The starting design is a nanobody with no settled position in the model against its target, a putative TetR-family transcriptional regulator from Alphaproteobacteria.

Starting design: QVQLVESGGGVVQPGRSLRLSCAASGFTSEYSVDGWYRQAPGKQRELVAYIKRIDGSTRYADSVKGRFTISRDNSKNTMYLQMNSLKPEDTAVYYCARLILDRPFKTYWGQGTQVTVSS

Target: MPRKPSHTPESLADSALAQFWYGGYEATSMDTLVKKTGVSRHGIYTDYGSKRSLYLACFPRYHEHVVAPVLNPVFSSHDGLPAITAYFGRLIEMAEGIGLPGPGCFVANAATETAPHDPDVARKVSEHNTKLENAFTMALQREKKSQLPLAHRKALARIIAMFSAALWTSSRSTDNPETLRQHTAVFLDMLENRVK

Co-folded model of the target and the binder:
């Protein structure tokens, strides 16, 4: 009977995600991936075909482990602005738990390093940003007393998503979560004044 | 599966010291972050200190900085929290935790050990 593989494609992607998240795409060689994942070069190529395809497969793994726990409660909430406040609370708690300074956001890192030169990565980044914008637009729509037109709420949702990415990026260079909380408090105050 | 067991809690007078231990078993990786959290009655659980496996760097909550020291003994798969100059405000249940970022992506928690600082 054939032996069971020592890994699954998903477990390989989870291990590779950690390496790409901390080390970046270009700096991570196939030799490094073999060493760090414990999966042979042949196994990696059998599962994904290339370093690039393995990297692309990391995006849904990152979404499941990091993005969804922080973002999905915004979709299911009945609250408007309080749901956005809670989102940033969860983000900062996640960043602190990972350790500060941390690796930042895998997607924001990719947006800088690889997306300018790889249309498939650019699409993954765009899909991620669209998910964030949709969640924040839904939350802003729950502010029933606001007079802002839908187009303005979508523009604000884009700004909230941009601030989210900026906070993650700041977490790469700060050792104090209170700095992140202070910046977030100022941002949320400005947002509330604009919406109400 | 990762299991964490705290020990070393107790009742002490202000100004005294305690050393907490966290014996770990199961998976770890270079991307794990080990830490101590505490929860006082009626309060949210807060980070006390952590140590990153990848580079050994440490961080402390401002309220304990200079008084507490986190350390690891990799040969025993154990981490420690040395707590000096204890104050009544340090009274809490202390939990050790291990965040593993790559297999599986998850935080594992111990059951907690009580530290009480009182006259």
């Amino acid at each position: 009977m054939p032996r069971k593989p020592s890994h699954t494609p998903e477990s390989l992607a989870d291990s590779a995600l950690a390496q790409f998240w901390y080390g970046g795409y270009e700096a991570t060689s196939m030799d490094t991936l073999v060493k760090k994942t414990g999966v042979s070069r042949h196994g990696i190529y059998t599962d994904y075909g290339s370093k690039r395809s393995l990297y692309l497969a990391c995006f849904p793994r990152y979404h499941e482990h990091v993005v969804a726990p922080v973002l999905n409660p915004v979709f299911s909430s009945h609250d408007g602005l309080p749901a956005i406040t809670a989102y940033f609370g969860r983000l900062i708690e996640m960043a602190e738990g990972i350790g500060l300074p941390g690796p930042g956001c895998f997607v924001a890192n990719a947006a800088t390093e690889t997306a300018p030169h790889d249309p498939d990565v650019a699409r993954k980044v765009s899909e991620h940003n669209t998910k964030l914008e949709n969640a924040f637009t839904m939350a802003l729509q729950r502010e029933k007393k606001s007079q802002l037109p839908l187009a303005h709420r979508k523009a604000l949702a884009r700004i909230i998503a941009m601030f989210s990415a900026a906070l993650w990026t700041s977490s790469r260079s700060t050792d104090n979560p209170e700095t992140l909380r202070q910046h977030t408090a100022v941002f949320l105050d400005m947002l509330e004044n604009r919406v109400k | 599966q990762v299991q964490l067991v705290e020990s070393g809690g107790g009742v002490v007078q202000p100004g005294r010291s305690l050393r907490l231990s966290c014996a770990a078993s199961g998976f770890t990786s270079e991307y794990s972050v080990d830490g101590w959290y505490r929860q006082a009655p009626g309060k949210q659980r807060e980070l006390v200190a952590y140590i990153k496996r990848i580079d050994g760097s440490t961080r402390y909550a401002d309220s304990v900085k200079g008084r507490f020291t986190i350390s690891r003994d990799n040969s025993k798969n154990t981490m420690y929290l040395q707590m000096n100059s204890l104050k009544p405000e340090d009274t809490a249940v202390y939990y050790c935790a291990r965040l593993i970022l790559d297999r599986p992506f998850k935080t594992y928690w111990g059951q907690g050990t009580q530290v009480t600082v009182s006259s």

Every structure and binding effect here is computed rather than measured. Residues are numbered sequentially along each chain, not by an antibody scheme.

## Step 1: Position 102

Q: With the starting design as the current lead, what does p.Asp102Met in CDR3 do?

A: It is predicted to diminish binding and is dropped. A short acid becomes a flexible hydrophobic side chain, but neither design docks reliably, so contacts cannot explain why.

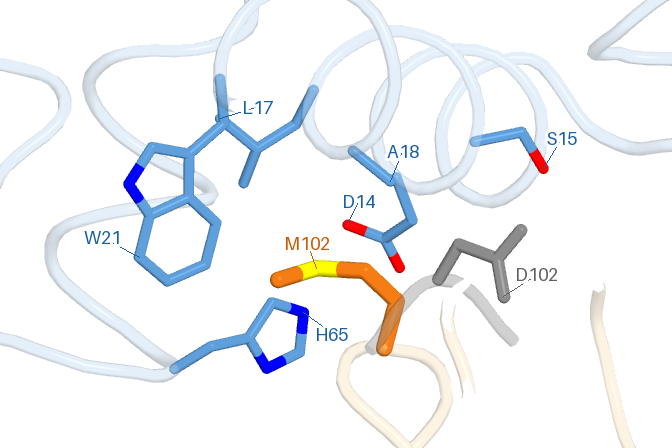
Substitution p.Asp102Met (old side chain gray, new orange) with target Asp14, Ser15, Ala18, Trp21 and His65 (blue). In every panel, a dashed line is a polar contact in that particular model; the text follows the consensus of the predictions, so the two can differ.

## Step 2: Positions 103 and 105

Q: How does the CDR3 pair p.Arg103Ser + p.Phe105Asn fare?

A: Predicted binding diminishes, so the starting design stays. Small polar side chains replace a positive charge and an aromatic ring. Both placements are uncertain, and the two effects cannot be separated.

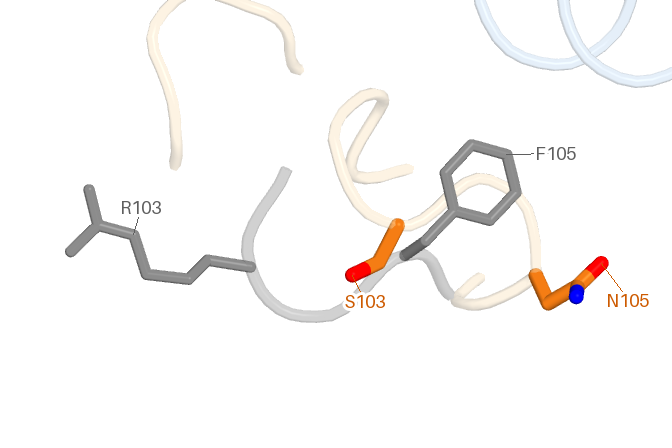
Substitutions p.Arg103Ser + p.Phe105Asn, with the old binder laid onto the new pose.

## Step 3: Position 104

Q: What follows from p.Pro104Ala in CDR3?

A: It is predicted to boost binding and gives a new current lead. The nanobody now takes a defined position, with Ala104 grazing target Asp14 and His65. Such light contact suggests that the benefit comes from releasing proline's constraint on the loop backbone.

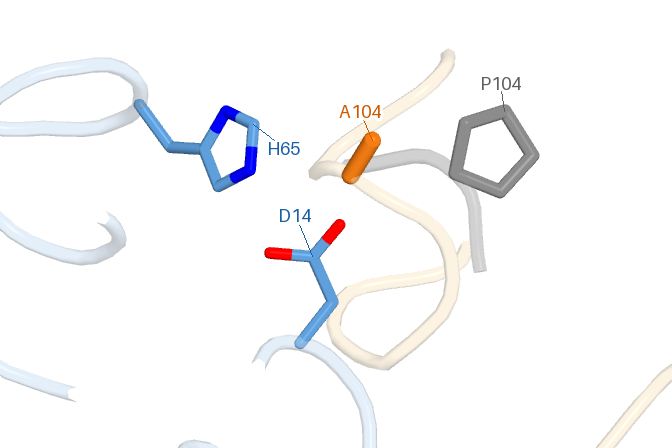
Substitution p.Pro104Ala with target Asp14 and His65.

## Step 4: Position 30

Q: What is the effect of p.Glu30Leu in CDR1?

A: Binding is predicted to diminish sharply, so Glu30 stays. The glutamate rests against target Lys36 and forms a salt bridge with it. Leucine cannot pair with that charge, which may be why the variant loses its defined placement.

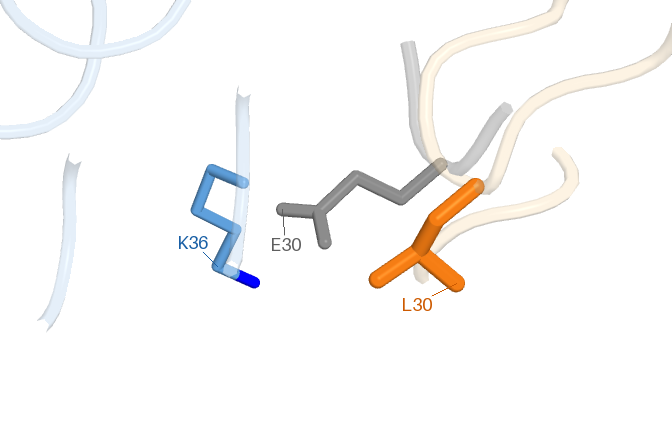
Substitution p.Glu30Leu with target Lys36, the variant laid onto the earlier design's pose.

## Step 5: Position 59

Q: How does p.Arg59Ile in CDR2 compare with the current lead?

A: It greatly diminishes predicted binding and is discarded. Arg59 hydrogen-bonds to the backbone of target Asp175 and lies against Pro177. Isoleucine is shorter and has no side-chain donor, a plausible reason that the variant no longer docks reliably.

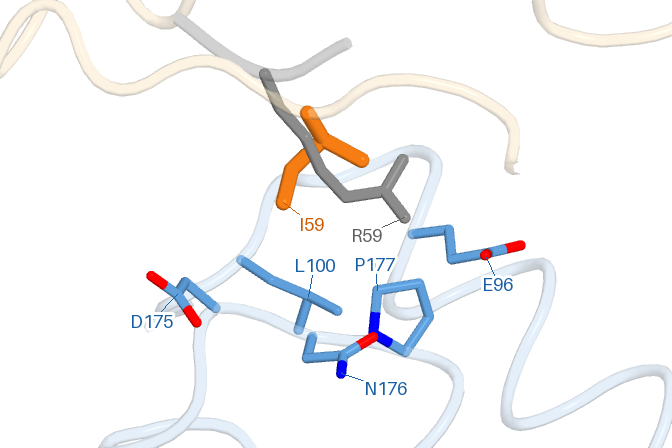
Substitution p.Arg59Ile with target Glu96, Leu100, Asp175, Asn176 and Pro177.

## Step 6: Positions 33 and 103

Q: What happens with p.Val33Lys + p.Arg103Gly, in CDR1 and CDR3?

A: The pair is predicted to diminish binding strongly, and neither is kept. Val33 brushes target Gly97 and Ile98, while Arg103 has no lasting partner. The variant's placement is uncertain. Lysine may fit poorly beside that nonpolar patch, or glycine may loosen CDR3.

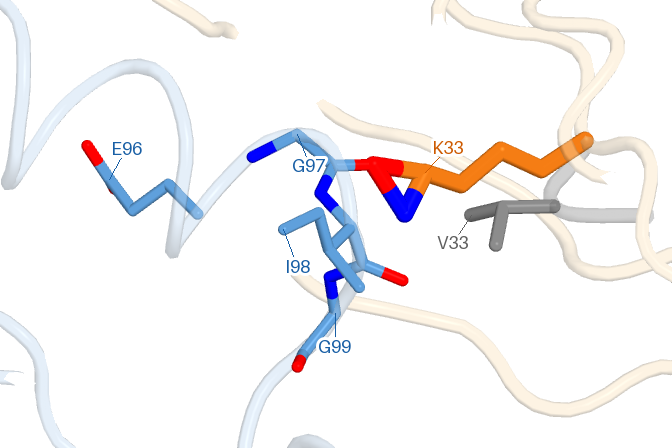
Substitution p.Val33Lys with target Glu96, Gly97, Ile98 and Gly99.

## Step 7: Position 30

Q: What does p.Glu30Gln in CDR1 do?

A: Predicted binding diminishes steeply, leaving the current lead unchanged. Glutamine is about glutamate's size but cannot form the salt bridge to target Lys36, and the docking becomes unreliable. Together with the leucine result, this points to the negative charge as the feature that matters.

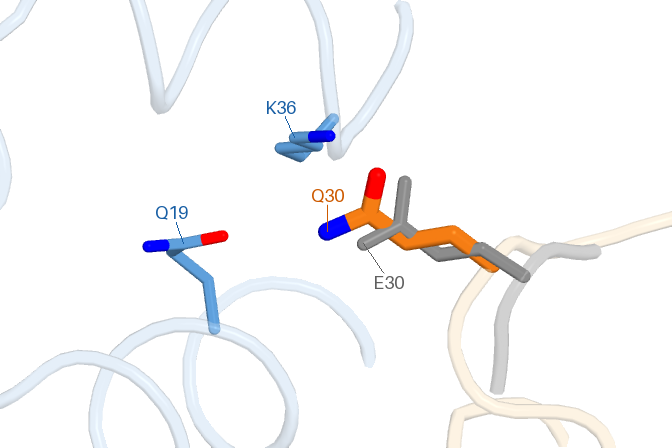
Substitution p.Glu30Gln with target Gln19 and Lys36.

## Step 8: Positions 103 and 106

Q: How does p.Arg103Lys + p.Lys106Pro in CDR3 fare?

A: It is predicted to diminish binding greatly and is set aside. Neither original residue holds a steady contact with the target, so contacts do not explain why the defined pose disappears. Proline might distort the loop, but it is not tested alone.

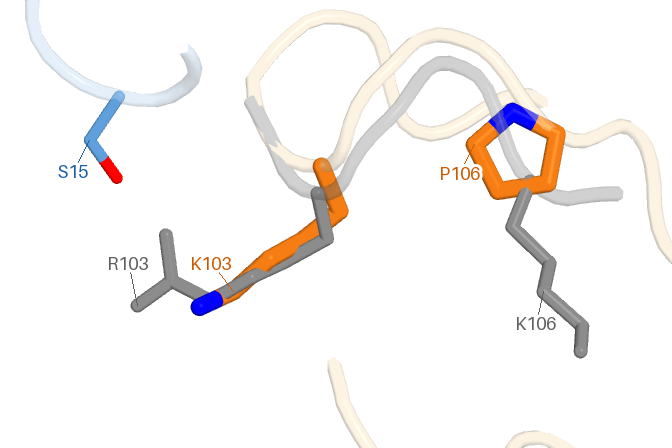
Substitutions p.Arg103Lys + p.Lys106Pro with target Ser15.

## Step 9: Positions 30 and 54

Q: What comes of p.Glu30Gln + p.Ile54Val, in CDR1 and CDR2?

A: Modelled binding is much diminished, and both are dropped. In the current lead, Glu30 pairs with target Lys36 and Ile54 leans on target Tyr22; the variant finds no settled position. Since p.Glu30Gln alone causes a large loss, the effect of trimming isoleucine by a methyl group remains unknown.

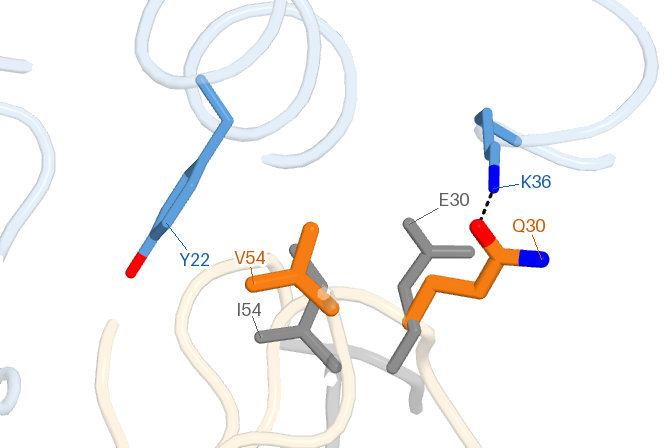
Substitutions p.Glu30Gln + p.Ile54Val with target Tyr22 and Lys36.

## Step 10: Position 104

Q: What is the effect of p.Ala104Leu in CDR3?

A: Leucine is predicted to diminish binding sharply, so alanine stays. Ala104 just reaches target Asp14 and His65, whereas the variant cannot be placed reliably. A branched, larger side chain may be too bulky beside these polar residues.

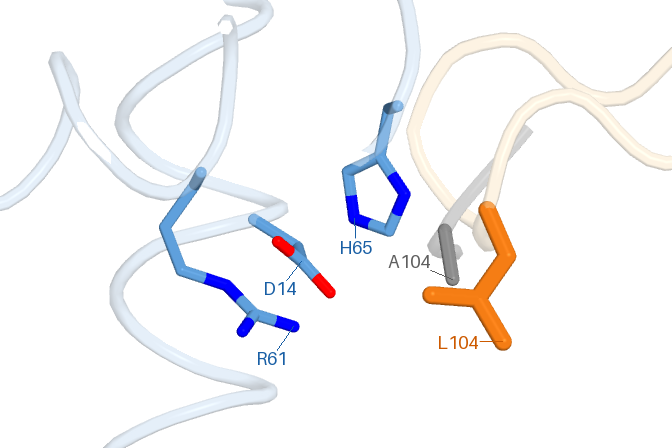
Substitution p.Ala104Leu with target Asp14, Arg61 and His65.

## Step 11: Position 102

Q: How does the current lead respond to p.Asp102Thr in CDR3?

A: Its predicted binding diminishes greatly, and Asp102 is retained. The aspartate only skims target Asp14, Ser15 and Ala18, which hardly explains the variant's uncertain docking. As methionine also loses here, aspartate may help shape the loop.

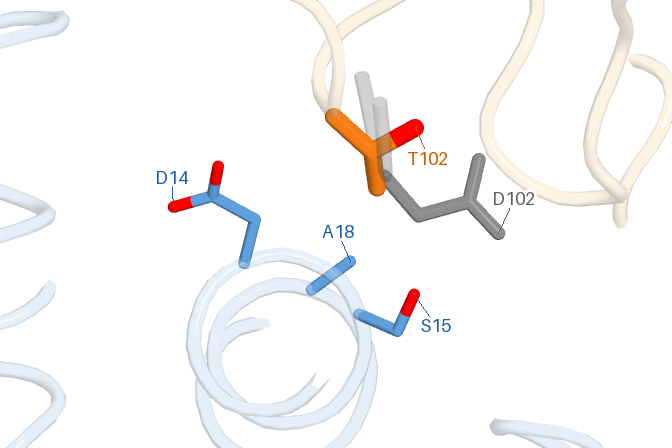
Substitution p.Asp102Thr with target Asp14, Ser15 and Ala18.

## Step 12: Positions 31 and 104

Q: What does p.Tyr31Phe + p.Ala104Pro, in CDR1 and CDR3, do?

A: Together they strongly diminish predicted binding, and neither is carried forward. Tyr31 sits against target Ala18 and Tyr22 and hydrogen-bonds to Gln19; the variant has no dependable pose. Phenylalanine lacks tyrosine's hydroxyl, but restoring proline also undoes step 3, so the hydroxyl's own worth is unresolved.

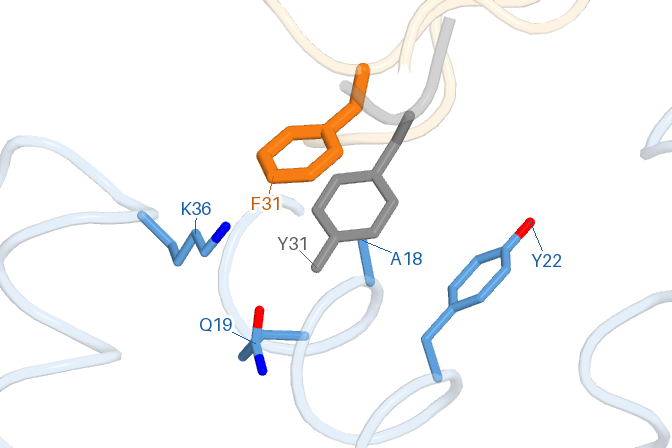
Substitution p.Tyr31Phe with target Ala18, Gln19, Tyr22 and Lys36, the variant laid onto the earlier design's pose.

## Step 13: Position 105

Q: What happens with p.Phe105Leu in CDR3?

A: It is predicted to boost binding greatly, and the variant becomes the current lead. Phe105 contacts target Trp21, His65, Val66, Met94 and Ile98, of which leucine keeps Trp21, Val66 and Ile98. Meanwhile, binder Tyr31 gains packing against target Gln19, and binder Leu101 against target Ala18. The smaller side chain probably fits this hydrophobic patch more easily, letting its neighbours settle closer.

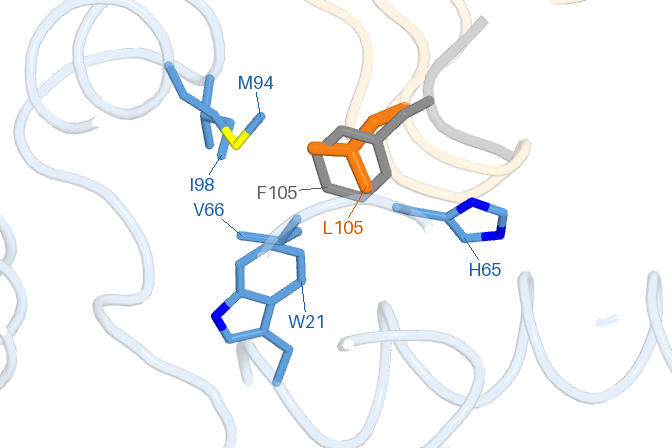
Substitution p.Phe105Leu with target Trp21, His65, Val66, Met94 and Ile98.

## Step 14: Position 105

Q: How does p.Leu105Trp at the same site compare?

A: Binding is predicted to diminish steeply, so leucine stays. Leu105 nestles among target Trp21, Val66 and Ile98, while the tryptophan variant has no clear placement. Leucine outranks both aromatic residues, suggesting that space here is limited.

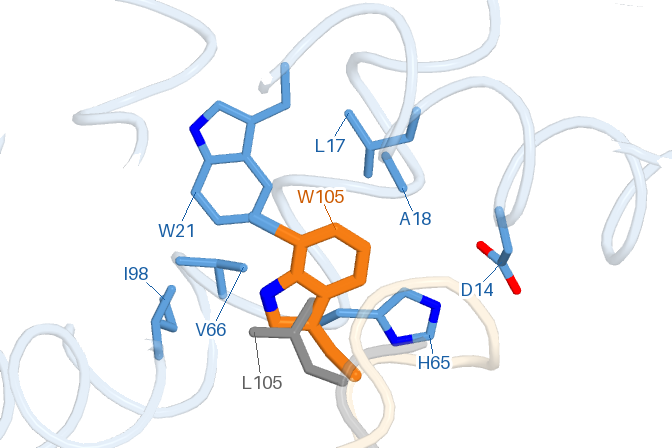
Substitution p.Leu105Trp with target residues including Trp21, His65, Val66 and Ile98.

## Step 15: Positions 53 and 101

Q: What follows from p.Arg53Gly + p.Leu101Ile, in CDR2 and CDR3?

A: The pair boosts predicted binding, and both join the current lead. Neither arginine nor glycine at binder position 53 steadily engages the target. Ile101 keeps leucine's contacts with target Trp21, Tyr22 and Ile98 but loses Ala18. Binder Glu30 and Leu99 gain packing against target Lys36 and Ile98 respectively, while binder Tyr31 loses its packing against target Gln19. The loops appear to reseat, though neither substitution can be credited alone.

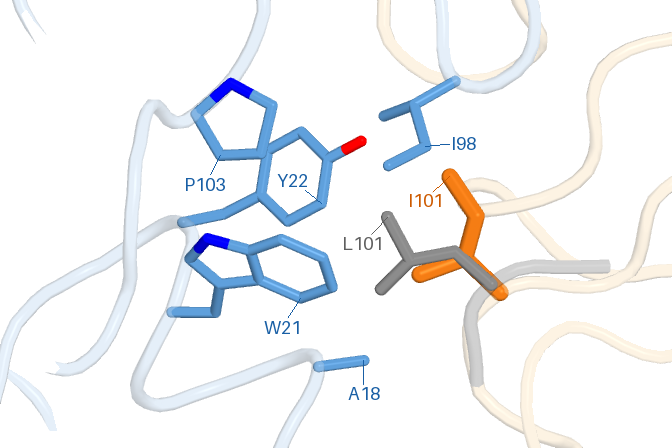
Substitution p.Leu101Ile with target Ala18, Trp21, Tyr22, Ile98 and Pro103.

## Step 16: Position 104

Q: What does p.Ala104Tyr in CDR3 do?

A: It is predicted to diminish binding greatly and is not kept. Like alanine, tyrosine rests against target His65. Binder Arg59 even gains packing against target Asp175, and binder Leu105 against His65, so the contacts do not explain the loss. It does fit the apparent cost of bulk in step 10.

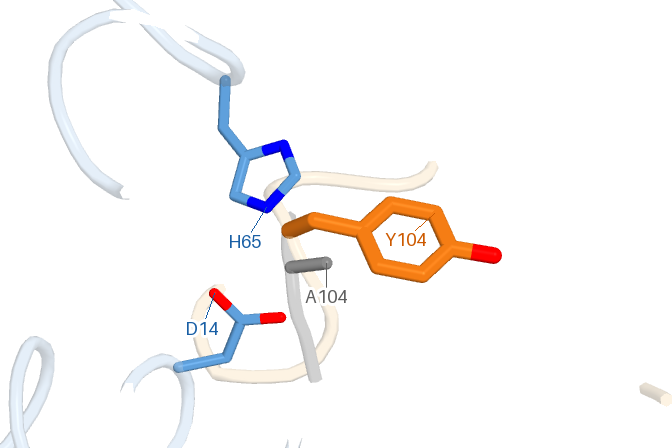
Substitution p.Ala104Tyr with target Asp14 and His65.

## What the predictions favor

The best design of the series carries p.Arg53Gly + p.Leu101Ile + p.Pro104Ala + p.Phe105Leu. Together these are predicted to boost binding greatly over the start, and the interface is modelled with confidence.

Final design: QVQLVESGGGVVQPGRSLRLSCAASGFTSEYSVDGWYRQAPGKQRELVAYIKGIDGSTRYADSVKGRFTISRDNSKNTMYLQMNSLKPEDTAVYYCARLIIDRALKTYWGQGTQVTVSS

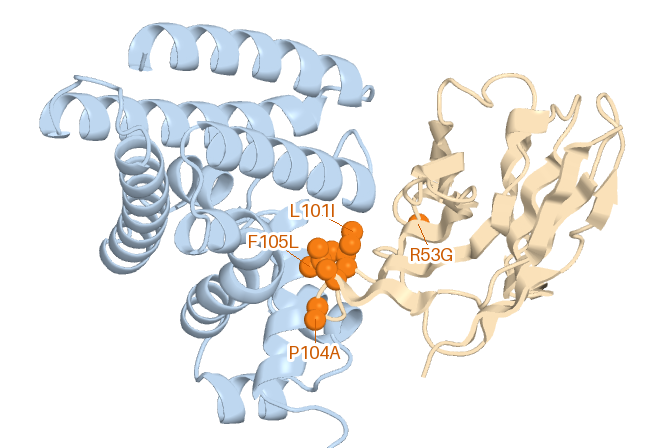
The whole final complex, with the target pale blue, the binder pale orange and side chains that differ from the start as orange spheres.

The predictions favor medium-sized aliphatic side chains in CDR3, with Leu99, Ile101 and Leu105 covering the target patch formed by Trp21, Tyr22, Val66 and Ile98. Binder Tyr31 and Ile54 extend the packing around target Tyr22.

Around this core, they favor a negative charge at binder position 30 for target Lys36, a long hydrogen-bond donor at 59 for the backbone of target Asp175, aspartate at 102 and alanine at 104. Binder Tyr50 and Lys52 hydrogen-bond to the target backbone at Leu100 and Pro101, and framework Leu47 meets target Glu96, though these positions are untested.

The changes to avoid, as modelled, are neutralizing binder Glu30, making position 59 short and nonpolar, putting methionine or threonine at 102, placing proline or a bulky residue at 104, and using an aromatic ring at 105.